A nanobody against a bacterial lysozyme

The target was a lysozyme from Pseudomonadota, possibly a single domain of a larger protein. Lysozymes cut the peptidoglycan of bacterial cell walls.

The target sequence: MKISDVGLDHLIKLEGGIQLTRYNDLGKNSGHCTIGVGHLIHKGVCNGIVPSEKPFLKGITVKRAKELLRKDILIAESTIKGSVTSTLNQNQYDALVSFVFNIGGPQFRNSTLLKYLNSKQSNKASDEFLKWNKMTIGGRKIEVKGLTNRRIAEKHLFDMEVK

The starting nanobody: QVQLVESGGGLVQAGGSLRLSCAASGAISGILLMTWFRQAPGKEREFVAAVEVEDGRTTYLPSVKGRFTISRDNAKNTVYLQMSSLKPEDTAVYYCGGLRMRPGPGQRGKFYWGQGTQVTVSS

The two are predicted to dock like this:
Amino acid sequence: MKISDVGLDHLIKLEGGIQLTRYNDLGKNSGHCTIGVGHLIHKGVCNGIVPSEKPFLKGITVKRAKELLRKDILIAESTIKGSVTSTLNQNQYDALVSFVFNIGGPQFRNSTLLKYLNSKQSNKASDEFLKWNKMTIGGRKIEVKGLTNRRIAEKHLFDMEVK
Amino acid sequence: QVQLVESGGGLVQAGGSLRLSCAASGAISGILLMTWFRQAPGKEREFVAAVEVEDGRTTYLPSVKGRFTISRDNAKNTVYLQMSSLKPEDTAVYYCGGLRMRPGPGQRGKFYWGQGTQVTVSS
């Protein structure tokens, strides 16, 4: 299976849209040189000199940004294909790609969500999305509304009927 | 970079009040959450309060709820901690913190700390 075009657009919205020129992902003069939909060019700020920046000096098209995103989601798709043993519909698959893209493969492989998927308990798996809404800050798990909103959107897509 | 500068700490008598300020500067767009933590000597940093930038929702450590109020001024990019009914056990270095989310695969937030401001509550 591959992410659908609708699923890709859903992921793009959750990632904050498309940037057609290079930027630093923690703001001016901070973070990592980035383009497209969170595509890492290199660690450290953009400077126009690091060789990996060459293909991006004049910016990119929307089509190119989506091509980069499809390459960047291959790890998430491989994780799902290697871990999920139950049959998924396209909406469930698209939602899981978005989820695994955000939380990463190791966390997904150890999740209760995956356990419910593999025991064919998709309703219980759906509810598990909502639990992935916290970050560890200063030794404490703190709920972050942005993650809650993302999990709600992913759960909604997962639960949608295929037509 | 995001820079966080705390001020307003000092010495206060038990039962007194103090207002801490934290000015945020630099690459502050994309900050989702502003926080206060505290650290007493020989102890781990302890969560005190948080405010969501988008909608102003607040969360408090149970022992300070009703005594401390976190708030923020968007125009000045400043977050406040209004402390009242202070107790000697509130003595600590208070740290401002800010959470910024990063786009891309497997990415999590980046958390920024201020340098801290001392609060001392005498009995």

With each chain numbered sequentially, the target's site took in loop residues Asp25, Leu26, His32 and Gly38, helical Glu15, Phe101 and Asn102, and a stretch from Met135 to Asn149. The binder's CDR3 made much of the starting contact, while its CDR2 met target Lys145 and its framework phenylalanines lay against target Ile137, Arg140 and Ile142.

Nothing was measured in the lab: a model predicted the structures, and its rating of the interface decided each effect. Every mutant was built on and compared with the incumbent, the best design so far.

The first mutant was M101I, in CDR3, where the methionine rested against target Met135. Computed binding went down sharply. The model found no reliable pose, leaving no new contacts to inspect. Isoleucine branches close to the backbone, and in this setting may have fitted less easily than flexible methionine.

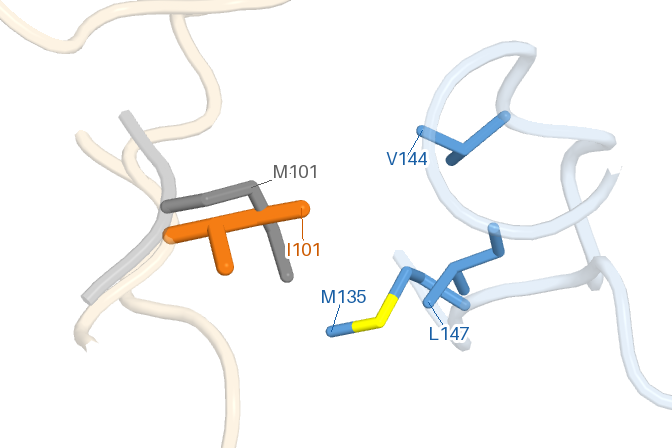
M101I, with the old side chain in gray, the new one in orange, and target Met135, Val144 and Leu147 in blue. Here and below, any dashes link polar atoms that lie close in one sampled model; some don't hold up in repeat predictions, and the text doesn't count them.

Q107L replaced a CDR3 glutamine that only grazed target Asn102. The mutant was predicted to bind more tightly and became the incumbent. The leucine nestled against target Asn102, Met135 and Leu147 and made a backbone-to-backbone hydrogen bond with Asn102, although binder Ala27 left target Gly27. A nonpolar side chain probably suited this greasy patch better than an amide.

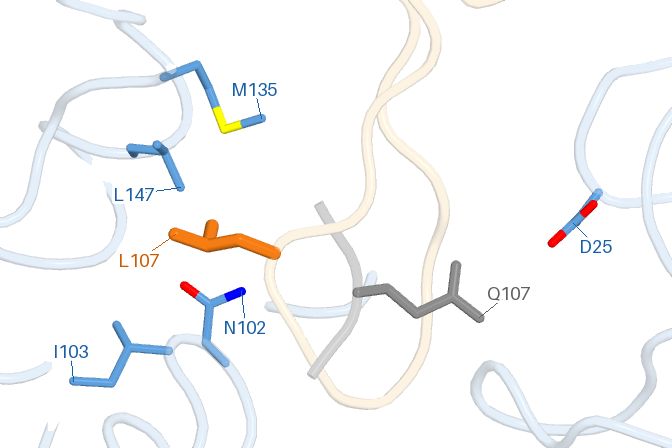
Q107L among target Asn102, Met135 and Leu147.

P103D/G104R/G109L changed three CDR3 residues. The proline lay against target Gly38, the backbone of binder Gly104 hydrogen-bonded to target Glu15, and binder Gly109 brushed target Met135. Predicted affinity decreased greatly, and no dependable complex emerged. Proline and glycine often set a loop's shape, so the loop may have been distorted, though no single substitution could be blamed.

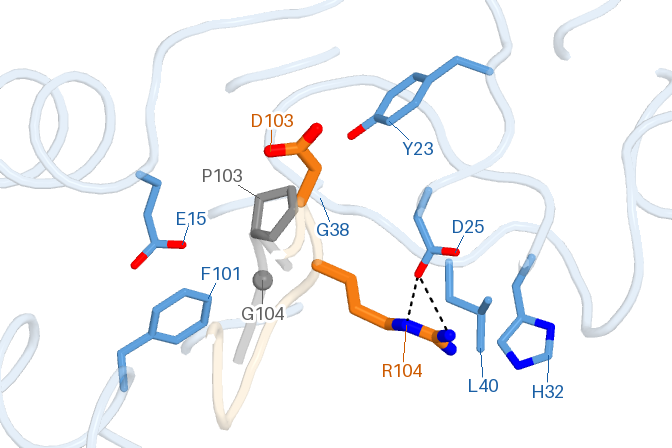
P103D and G104R near target Glu15, Asp25, His32 and Gly38.

L107S/Y112L altered the CDR3 leucine that sat on target Asn102, Met135 and Leu147, along with a tyrosine that skimmed target Leu26. This mutant underperformed badly in silico and could not be placed with confidence. Small, polar serine would cover little of the nonpolar patch, but losing the tyrosine may also have mattered.

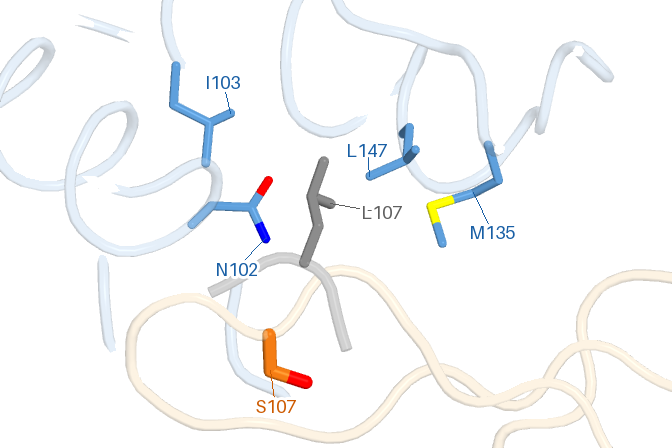
L107S with target Asn102, Met135 and Leu147.

M101F/Y112L paired the same tyrosine substitution, at the edge of target Leu26, with a change to the methionine beside target Met135. By the model, it was far less likely to bind, and its pose was uncertain. A rigid phenyl ring might have crowded the methionine's space, although Y112L, shared with the previous mutant, was an equally possible cause.

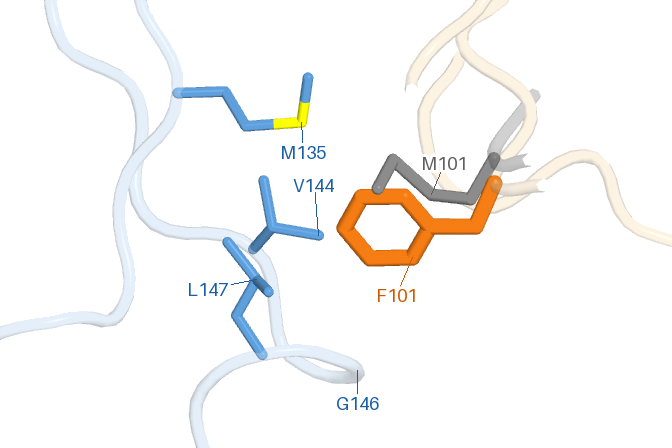
M101F beside target Met135, Val144 and Leu147.

L99I/L107V exchanged two CDR3 leucines, one touching target Val144 and the other target Asn102, Met135 and Leu147. Computed binding fell steeply, with no trustworthy pose. Both replacements were nonpolar but branched nearer the backbone, suggesting that shape or reach mattered at one or both positions.

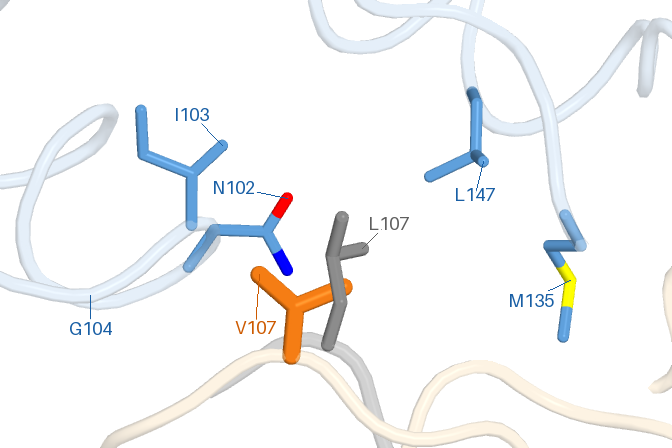
L107V facing target Asn102, Met135 and Leu147.

R100S shortened a CDR3 arginine that leaned on target Leu26. The mutant was predicted to bind much more weakly. Serine scarcely reached Leu26, and binder Phe37 lost target Ile142. New contacts from binder Ala27, Arg102 and Pro103 to target Gly27, Asp25 and Glu15, respectively, did not compensate. The arginine's long stem may have covered the leucine or supported the loop.

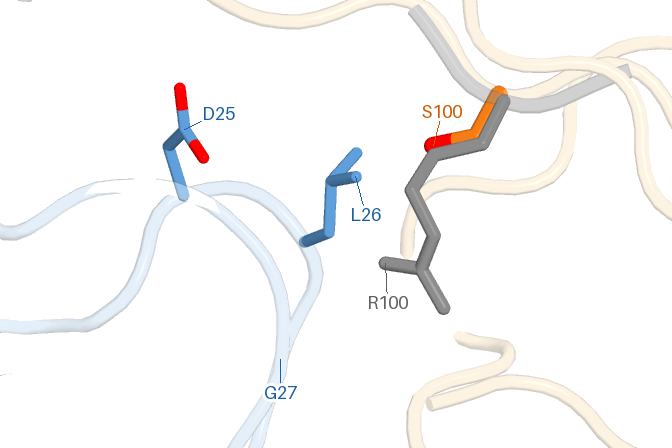
R100S next to target Asp25, Leu26 and Gly27.

E52A/P105S/G106F spanned two loops. In CDR2, the glutamate lay against target Lys145 and hydrogen-bonded to its backbone. In CDR3, the proline rested on target Phe101 and the glycine shared a backbone hydrogen bond with it. Predicted affinity dropped heavily, and the model settled on no clear pose. Alanine could not supply the glutamate's hydrogen bond, and the other substitutions may have reshaped the CDR3 tip, but their effects could not be separated.

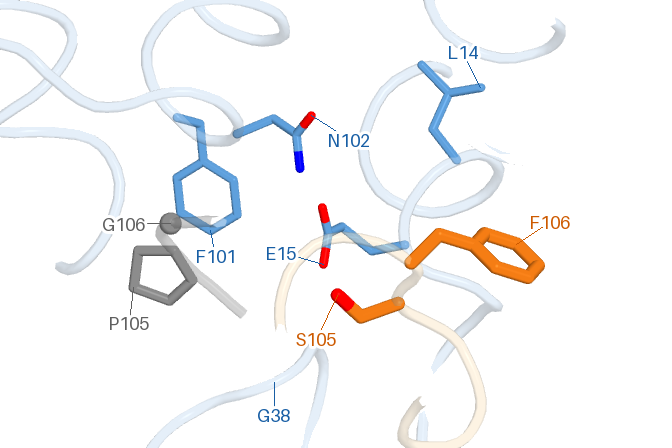
G106F and P105S, laid onto the earlier design's pose, near target Glu15, Phe101 and Asn102.

P105A changed only the proline on target Phe101. Computed binding went down by a wide margin, again without a credible pose. Proline both restrains the backbone and offers a ring that fits well against an aromatic face, and alanine presumably fell short in one or both roles.

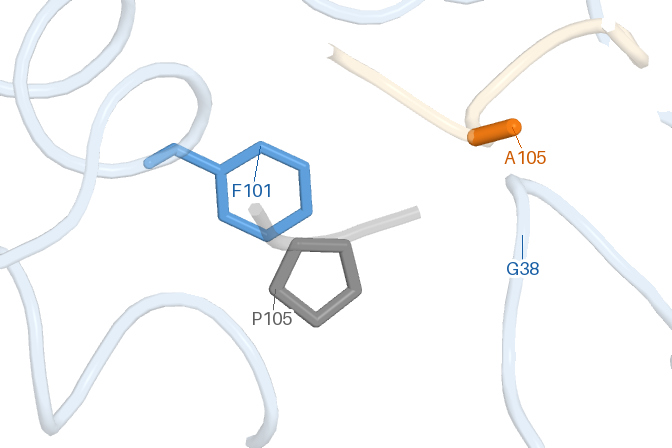
P105A, laid onto the earlier design's pose, with target Gly38 and Phe101.

F111W enlarged the CDR3 aromatic residue lying on target Ile137. The model judged this mutant much less likely to bind. Tryptophan still met Ile137, but binder Leu107 lost target Met135, and framework Trp113 lost target Gly138. The larger ring may have pushed its neighbours out of place.

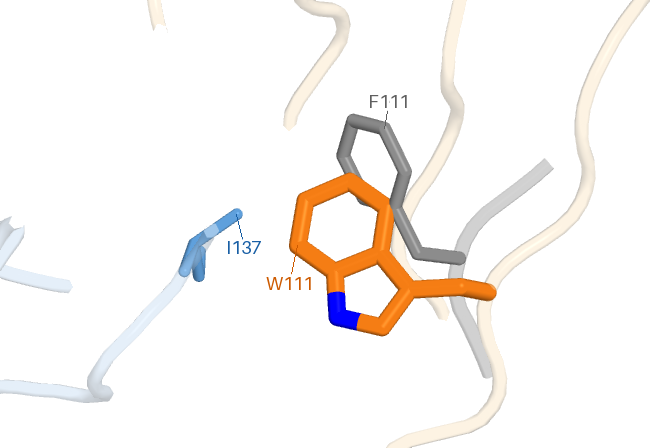
F111W against target Ile137.

L32E/K110H replaced a CDR1 leucine that just reached target Val144 and a CDR3 lysine that lay along target Leu26. The pair outperformed the incumbent in silico and took its place. Histidine kept the Leu26 contact, while glutamate lightly touched target Val144 and Gly146. Such similar contacts did not explain the gain. An acid near target Lys145 might have helped, but neither substitution was tested alone.

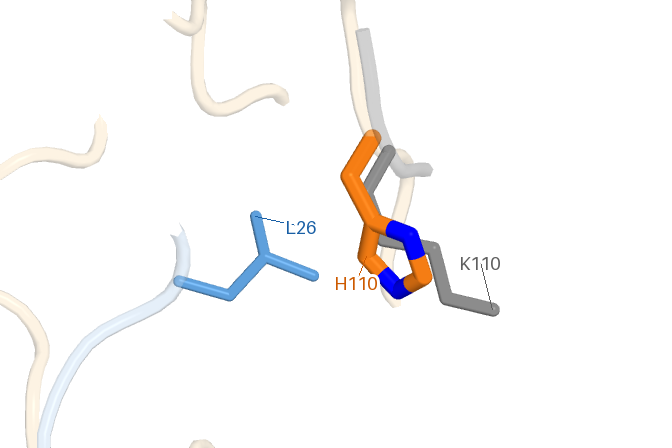
K110H beside target Leu26.

G106N added a side chain to the CDR3 glycine whose backbone bonded to target Phe101. Predicted affinity decreased. The asparagine's backbone kept that hydrogen bond and also bonded to target Asn102, so the contacts gave no reason for the decline. Perhaps the turn favored a geometry that glycine adopts more easily.

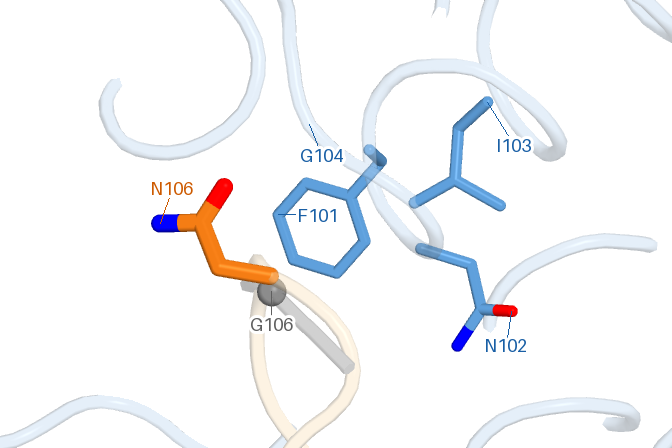
G106N with target Phe101 and Asn102.

R57P/R102N/F111Q removed a CDR2 arginine that grazed target Lys145, a CDR3 arginine that formed a salt bridge with target Asp25 and lay on Leu26, and the phenylalanine on target Ile137. The mutant was predicted to bind more weakly. Proline made no lasting contact, asparagine hydrogen-bonded to the backbone of target Asp25, and glutamine stayed on Ile137. Binder Pro103 also picked up target Glu15. Losing the salt bridge was a plausible cost, though it was not isolated.

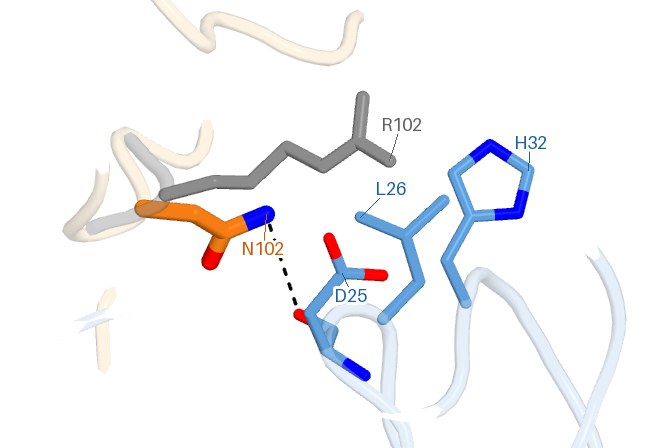
R102N near target Asp25, Leu26 and His32.

R100Y/M101I/R102H rewrote three consecutive CDR3 residues, which touched target Leu26, Met135, and Asp25 with Leu26, respectively. Computed binding went down drastically, and no convincing pose remained. Histidine is shorter than arginine and usually neutral, so it would probably pair poorly with target Asp25, but either companion substitution could have contributed.

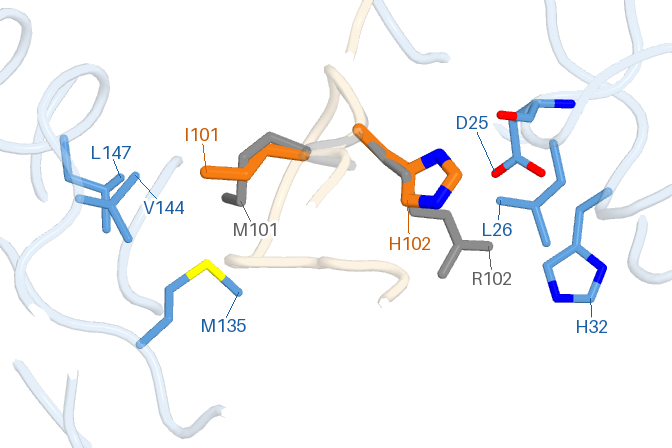
R102H and M101I with target Asp25, Leu26, His32, Met135 and Leu147.

E52D trimmed one methylene from the CDR2 glutamate that touched target Lys145 and bonded to its backbone. Predicted affinity increased, and this became the incumbent. Aspartate preserved both interactions, while binder Glu32 and Leu33 settled against target Val144 and binder Glu54 against Lys145. Binder Phe37 and Leu99 lost target Ile142 and Val144, respectively, and binder Arg108 lost a salt bridge to target Asp25. The shorter acid seemingly drew CDR1 and CDR2 closer, outweighing those losses.

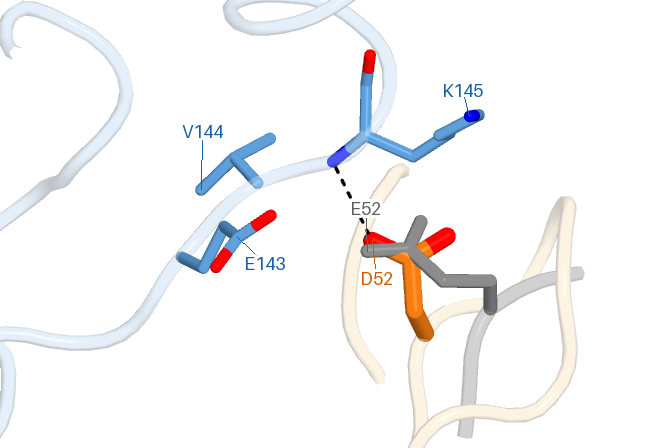
E52D beside target Glu143, Val144 and Lys145.

E54V replaced the CDR2 glutamate that lay against target Lys145 and hydrogen-bonded to Asn149. It underperformed in silico. Valine kept touching Lys145 but could not bond to Asn149. Binder Glu32 also lost a hydrogen bond to the backbone of target Gly146, and binder Leu33 shifted from target Val144 to Ile142. This polar, positively charged spot apparently preferred an acid.

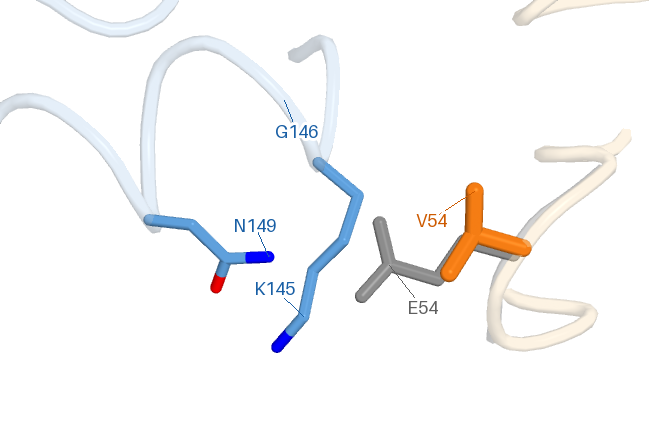
E54V near target Lys145, Gly146 and Asn149.

V53T/M101I/F111M combined a change at a CDR2 valine that had no stable target contact with changes to the CDR3 residues on target Met135 and Ile137. Computed binding went up, and the mutant became the incumbent. Threonine likewise made no steady contact, isoleucine reached both target Met135 and Leu147, and methionine only brushed Ile137. Binder Pro103 gained target Asp25 and binder Tyr112 gained target Leu26, while binder Glu32 lost its bond to Gly146. M101I alone had sharply lowered predicted affinity in the starting design, so its effect apparently depended on its surroundings, perhaps binder Leu107 or the more pliable Met111. None of the three could be credited individually.

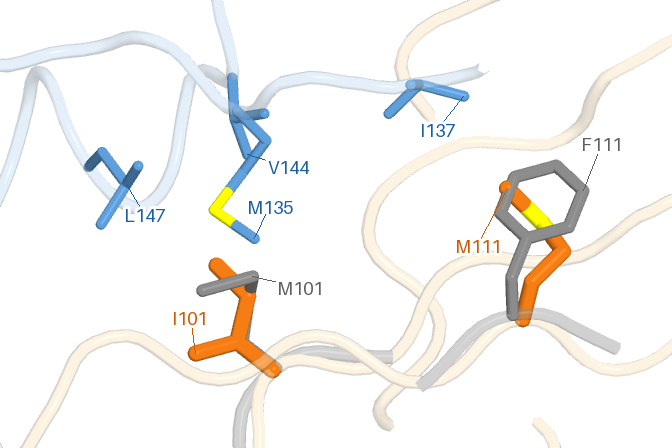
M101I and F111M with target Met135, Ile137, Val144 and Leu147.

P105K put a long, charged side chain in place of the CDR3 proline on target Phe101. The mutant was predicted to bind far more weakly. Lysine merely grazed target Asn102, binder Pro103 left target Gly38, and the backbone bond from binder Gly106 moved from target Phe101 to Asn102. Binder Leu107 gave up its packing against target Asn102 and touched Trp132. The tip seemed to have slipped without its proline.

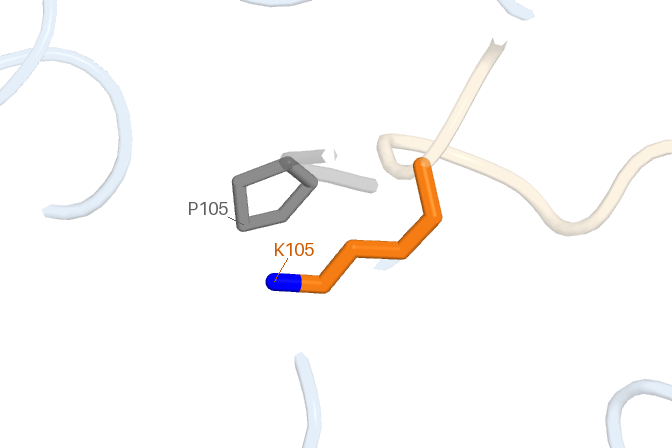
P105K, with the old binder laid onto the new pose and no target residue near enough to be drawn.

The best design overall carried L32E/E52D/V53T/M101I/Q107L/K110H/F111M. It had a confidently modelled interface and was predicted to bind far more tightly than the start.

Its sequence: QVQLVESGGGLVQAGGSLRLSCAASGAISGIELMTWFRQAPGKEREFVAAVDTEDGRTTYLPSVKGRFTISRDNAKNTVYLQMSSLKPEDTAVYYCGGLRIRPGPGLRGHMYWGQGTQVTVSS

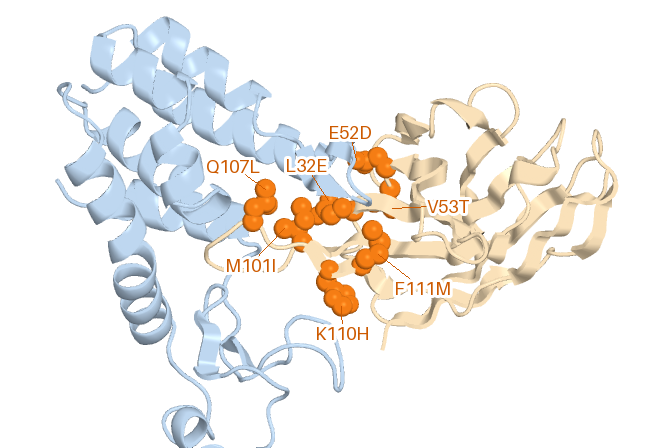
The final complex, with the target in pale blue, the binder in pale orange, and side chains that differ from the start as orange spheres.

Taken together, the predictions favored a CDR3 tip with Pro105 on target Phe101, glycine at 106, and Leu107 on the nonpolar patch of target Met135 and Leu147, joined there by Ile101 in the later background. They supported keeping binder Arg100 and, on less direct evidence, Arg102 opposite target Asp25, along with Pro103, Gly104 and Tyr112. Around target Lys145 and Asn149 they favored acids, a short one at binder position 52 and glutamate at 54. Framework Phe37 and Phe47 remained as nonpolar cover for target Ile137 and Ile142. The changes to avoid, by the model, were replacing the binder's tip proline or the glycine after it, shrinking position 100 to serine, making position 54 nonpolar, and enlarging position 111 to tryptophan.